Substitutions in a minibinder designed against acyl-CoA thioesterase

Target, acyl-CoA thioesterase: MSPHLGWAEAQWKPGVTVEERVRWSDVDAAGIICYGAYLRLYEIAETELFRAAGEPCHELFERHDVWLPRVHIESDFLRPAFLDDALRVTAGVESLGTTSIRLAFRVERAGEEIARARFVLVCVSRQGLRKRPLPASLVERLERFGERAGPALPR

Starting binder: SSEELLLRLVLRGLVELVTLKFNGDPVTVAVDPSSDLTPEEREAIRKLMKKAVKKLKKLAEKTGNPIVASFYREEKRNYEEFLAAS

All structures and binding effects described here are computed estimates that would need to be confirmed by experiment.

(1) The first candidate combines K21T, F22W and I67L, and its predicted target engagement is greatly reduced relative to the parent (the best design so far, here the starting binder). In the parent, binder Lys21 forms a salt bridge with target Glu74, lies against target Asp76, and makes backbone hydrogen bonds with target Ser75 and Phe77. Binder Phe22 rests on target Phe77, and binder Ile67 on target Ile32 and Pro80. Threonine cannot supply the salt bridge, and the other substitutions reshape hydrophobic contacts. The candidate has no reliable modelled pose, so the damage cannot be assigned among them. The parent is kept.

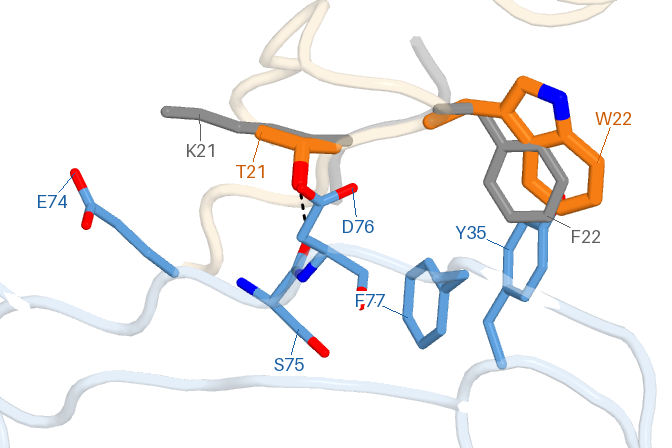
K21T and F22W beside target Tyr35, Glu74, Ser75, Asp76 and Phe77, with old side chains in gray, new ones in orange and target residues in blue. Throughout, dashed lines are the polar contacts of just the one model drawn; the text goes by what most predictions agree on, which may be fewer bonds.

(2) R12A is predicted to weaken binding severely. Arg12, in the binder's first helix, lies against Leu129 in a target loop, and the alanine candidate cannot be placed on the target with confidence. Arginine offers a long aliphatic stem as well as a charge. Since its partner is a leucine, the loss of that nonpolar reach is a plausible cause. The substitution is discarded.

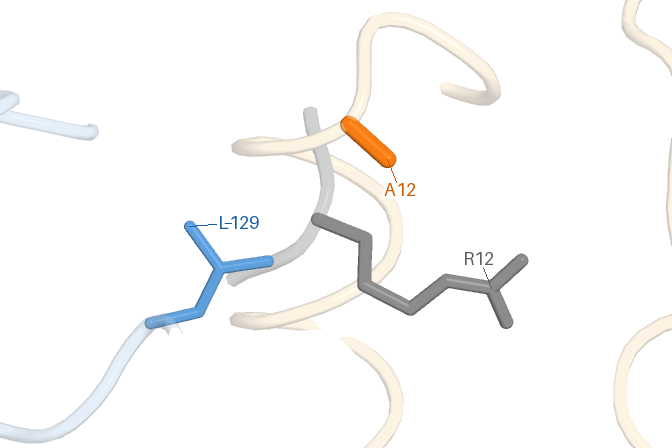
R12A with target Leu129.

(3) In terms of predicted binding, the combination of L17V, K21N and Y79V is a step backward from the parent. Binder Leu17 only grazes target Ile73, as binder Tyr79 does target Tyr35, whereas binder Lys21 holds the salt bridge to target Glu74. Asparagine is shorter and uncharged, which makes K21N a reasonable suspect, but it is not tested alone and no dependable pose emerges. None of the three is retained.

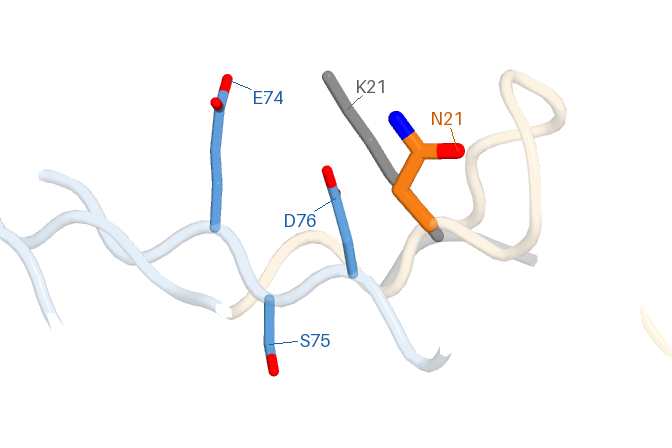
K21N with target Glu74, Ser75 and Asp76.

(4) With L11R, V15A and V18I together, computed target engagement is reduced. In the parent, binder Leu11 brushes target Pro69, Val71 and Leu129, binder Val15 has no stable contact, and binder Val18 sits against target Leu39 and Ile73. The candidate thus puts a charge beside a nonpolar patch and extra bulk into an existing contact. Either could be unfavorable, but the pose is too uncertain to tell. The parent stands.

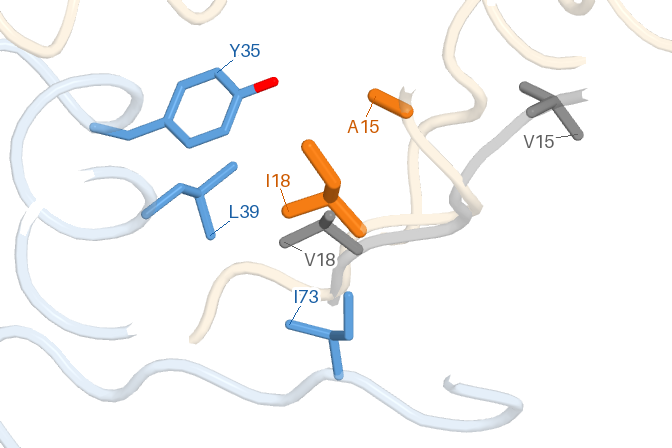
V18I and V15A, overlaid on the parent's pose, with target Tyr35, Leu39 and Ile73.

(5) E16Q is predicted to strengthen binding. Glu16, on the binder's first strand, forms a salt bridge with target Arg70 and rests on target Ile73. Gln16 keeps the Ile73 contact and hydrogen-bonds to both Arg70 and target Glu43, while binder Val18 loses its contact with target Leu39. A neutral amide can donate and accept hydrogen bonds, so it probably suits a site flanked by opposite charges better than a carboxylate, which Glu43 would repel. This candidate becomes the parent.

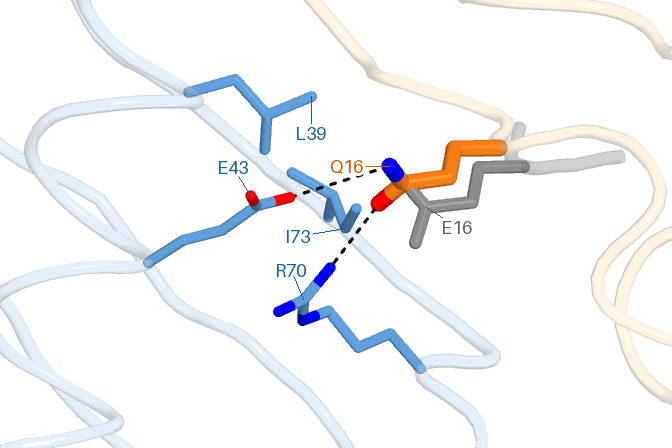
E16Q with target Leu39, Glu43, Arg70 and Ile73.

(6) For modelled binding, L17R is a large step backward. Binder Leu17 makes only marginal contact with target Ile73, and the arginine candidate has no trustworthy pose. So small a contact does not account for so large an effect, although the binder's first strand may need a nonpolar residue here to hold its shape. Leu17 stays.

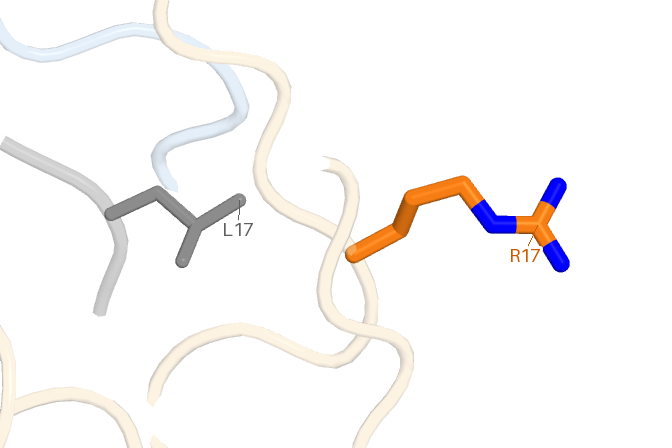
L17R overlaid on the parent's pose, with no target residue near enough to be drawn.

(7) The predicted effect of E75W is a large improvement in target engagement. Glu75, in the binder's third helix, touches target Tyr35 and hydrogen-bonds to its backbone; Trp75 gives up the bond but still lies against the tyrosine. Elsewhere, binder Val18, Thr19 and Ile67 gain contacts with target Tyr35, Glu74 and Phe77, respectively. Binder Lys21 no longer rests on target Glu74, and binder Glu74 no longer rests on target Asp28, a residue of like charge. The gain may reflect this wider resettling as much as the broad indole surface. E75W is carried forward.

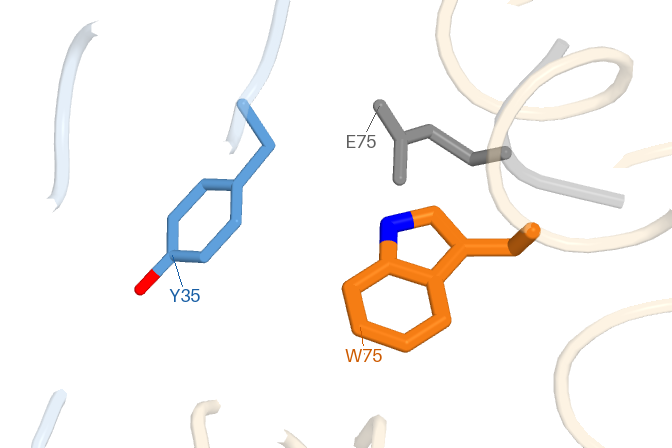
E75W with target Tyr35, the previous binder being overlaid on the new pose.

(8) S1G leaves predicted binding essentially unchanged. Neither serine nor glycine at the binder's amino terminus makes a lasting contact with the target, consistent with a position that has little bearing on the interface. The parent is retained.

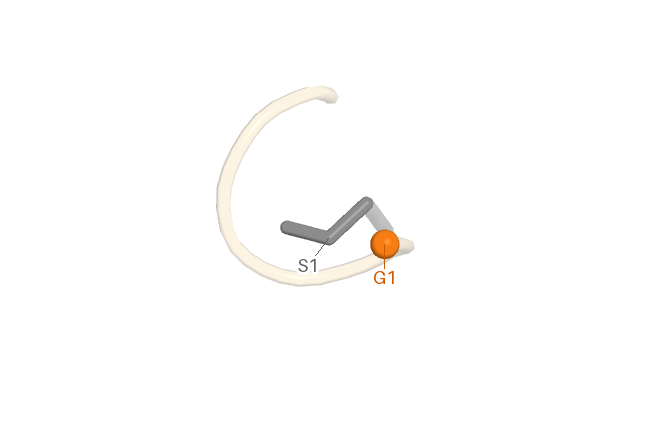
S1G, with no target residue within drawing range.

(9) In terms of computed binding, the set V10F, V18Y and T19L falls far behind the parent. Binder Val10 lightly touches target Pro69, Arg70 and Val71, and binder Val18 fits against target Tyr35 and Ile73. Binder Thr19 pairs through its backbone with target Ile73 and Ser75 and leans on target Glu74. Replacing small valines with aromatic rings could crowd the interface and disturb this strand pairing, but there is no credible pose in which to check. All three substitutions are dropped.

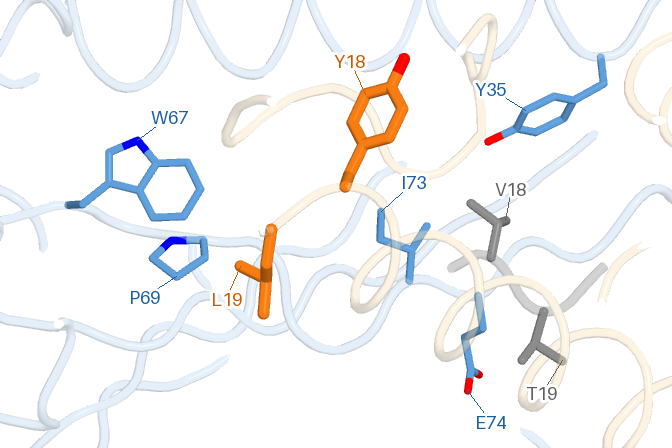
T19L and V18Y, overlaid on the parent's pose, with target Tyr35, Trp67, Pro69, Ile73 and Glu74.

(10) With Y72A, predicted target engagement is comparable to that of the parent. Position 72 is in the binder's third helix, but neither tyrosine nor alanine there has a persistent target contact, and the ring appears dispensable. The parent remains as it is.

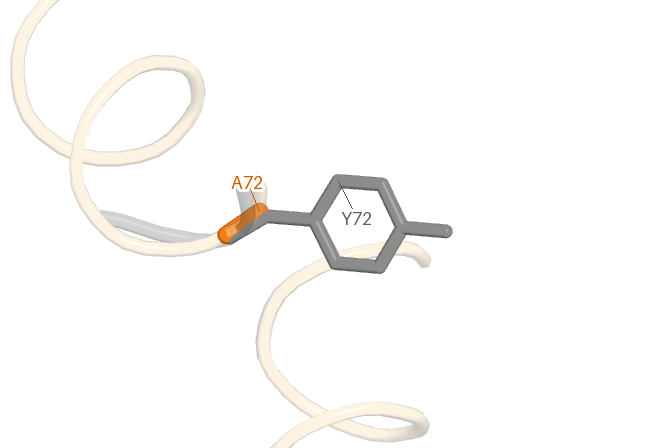
Y72A, with no target residue close enough to appear.

(11) Together, L14K, Y72A and W75E are predicted to strengthen binding. Binder positions 14 and 72 have no stable target contact before or after. Restored binder Glu75 hydrogen-bonds to target Tyr35, where Trp75 lay against it. Binder Val18 trades Tyr35 for target Leu39, binder Val29 picks up Tyr35, and binder Lys21 again rests on target Glu74. Y72A alone was neutral and the opposite exchange at position 75 was strongly favorable, so the contacts give no simple explanation. The preference at 75 may depend on the rest of the binder. No single substitution can be credited, and all three pass into the new parent.

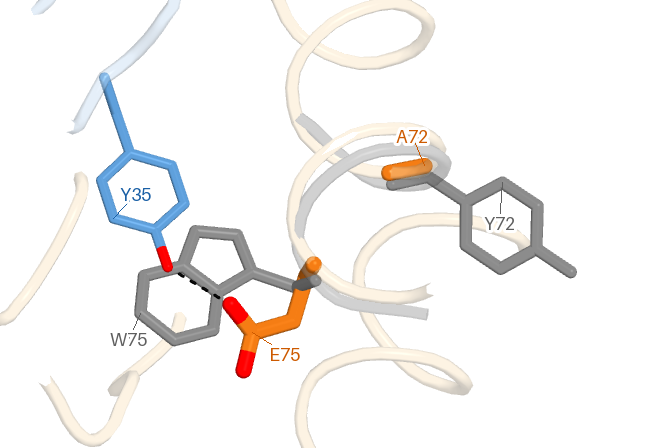
W75E and Y72A with target Tyr35.

(12) For predicted binding, T19L is neither a gain nor a loss. Binder Leu19 keeps threonine's backbone hydrogen bonds to target Ile73 and Ser75 and its contact with target Glu74. Strand pairing uses main-chain atoms, which probably explains the tolerance. Although the parent has since changed, this suggests that the valine substitutions were the greater problem in candidate 9. Thr19 is kept.

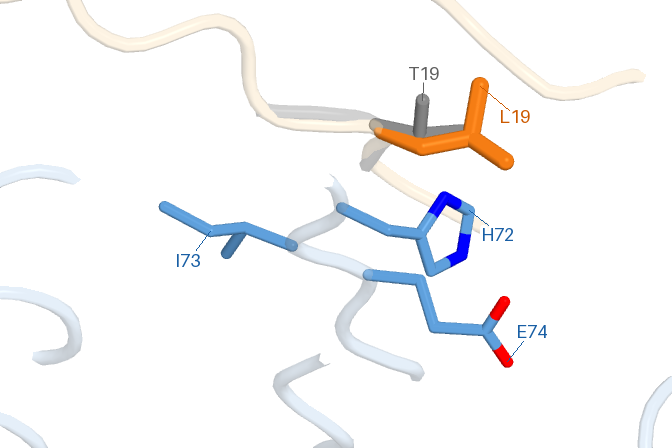
T19L with target His72, Ile73 and Glu74.

(13) Modelled target engagement with R12W is comparable to that of the parent. Binder Trp12 lies against target Leu129 just as Arg12 does. Taken with the large predicted loss for alanine in candidate 2, this suggests that the position needs a side chain big enough to reach the leucine, with or without a charge. The substitution is not adopted.

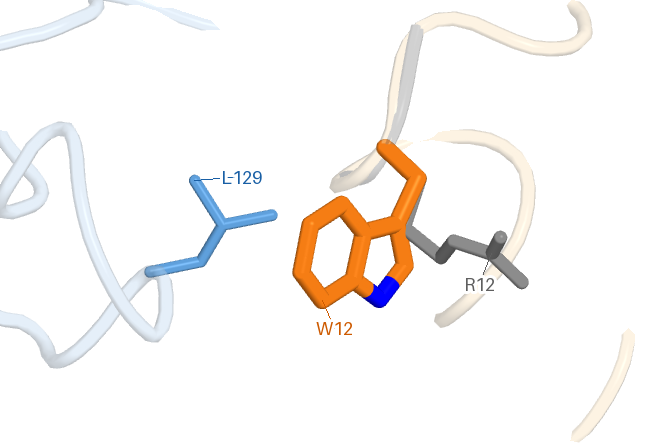
R12W with target Leu129.

(14) F71W is predicted to weaken binding. Phe71, in the binder's third helix, nestles among target Cys34, Tyr35, Tyr38 and Phe77. Trp71 keeps only Tyr35 and Phe77, and binder Phe22 and Ile67 both lose contact with target Phe77. The larger ring apparently fits this hydrophobic site less well and unsettles its neighbors. Phe71 stays.

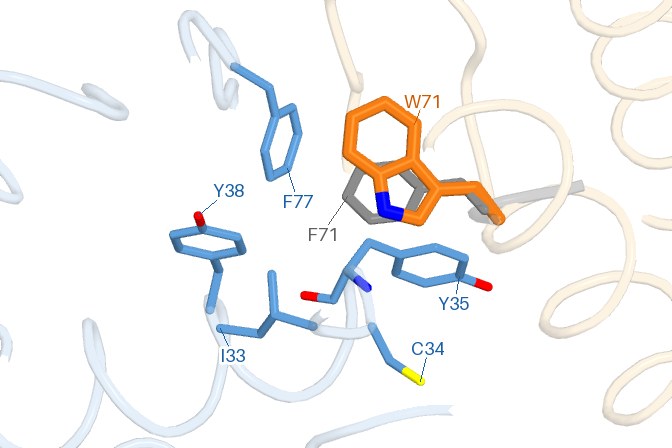
F71W with target Ile33, Cys34, Tyr35, Tyr38 and Phe77.

(15) In terms of predicted binding, L17F is level with the parent. Binder Phe17, like leucine, only skims target Ile73. Its tolerance, set against the result for arginine, fits a preference for a nonpolar residue that has little to do with direct target contact. The parent is unchanged.

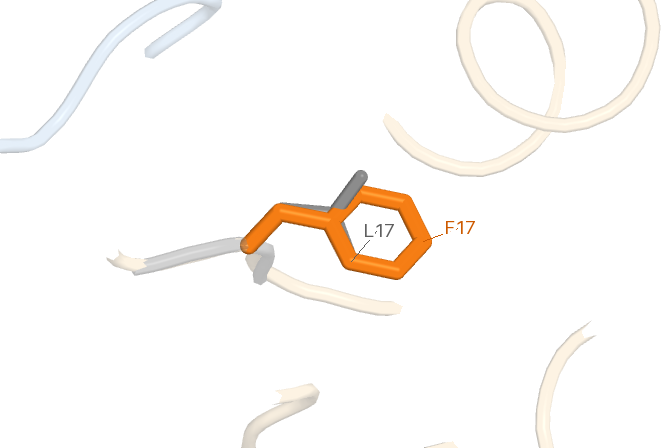
L17F, with no target residue near enough to be shown.

The best design overall is candidate 11, which differs from the starting binder by L14K, E16Q and Y72A. It is predicted to bind far better than the start, and its interface is modelled with confidence.

Final binder: SSEELLLRLVLRGKVQLVTLKFNGDPVTVAVDPSSDLTPEEREAIRKLMKKAVKKLKKLAEKTGNPIVASFAREEKRNYEEFLAAS

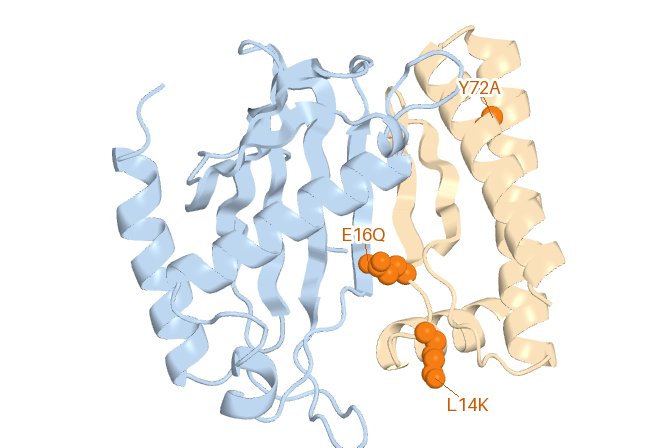
The whole final complex, with the target in pale blue, the binder in pale orange and side chains that differ from the start as orange spheres.

Against this target, the predictions favor a binder strand paired through the backbone of residues 19 and 21 with the target strand from Ile73 to Phe77. Position 19 accepts threonine or leucine. Position 16 does better with a neutral amide than an acid beside target Arg70. Lys21 supplies a salt bridge to target Glu74 and Val18 fits against target Leu39 and Ile73; both seem worth keeping, though each is replaced only in combination with other substitutions.

The other main anchor is the target's aromatic surface around Tyr35, Tyr38 and Phe77, covered by binder Leu20, Phe22, Val29, Ile67 and Phe71, with phenylalanine preferred at 71. Polar residues of the third helix border it in the final model: binder Glu74, Glu75 and Asn78 hydrogen-bond to target Tyr35, while binder Ser70 and Arg73 engage target Asp28. Position 75 can take glutamate or tryptophan, depending on context, and position 12 favors a large side chain that reaches target Leu129. The predictions argue against alanine at 12, arginine at 17 and tryptophan at 71 and, less certainly, against enlarging the valines at 10 and 18.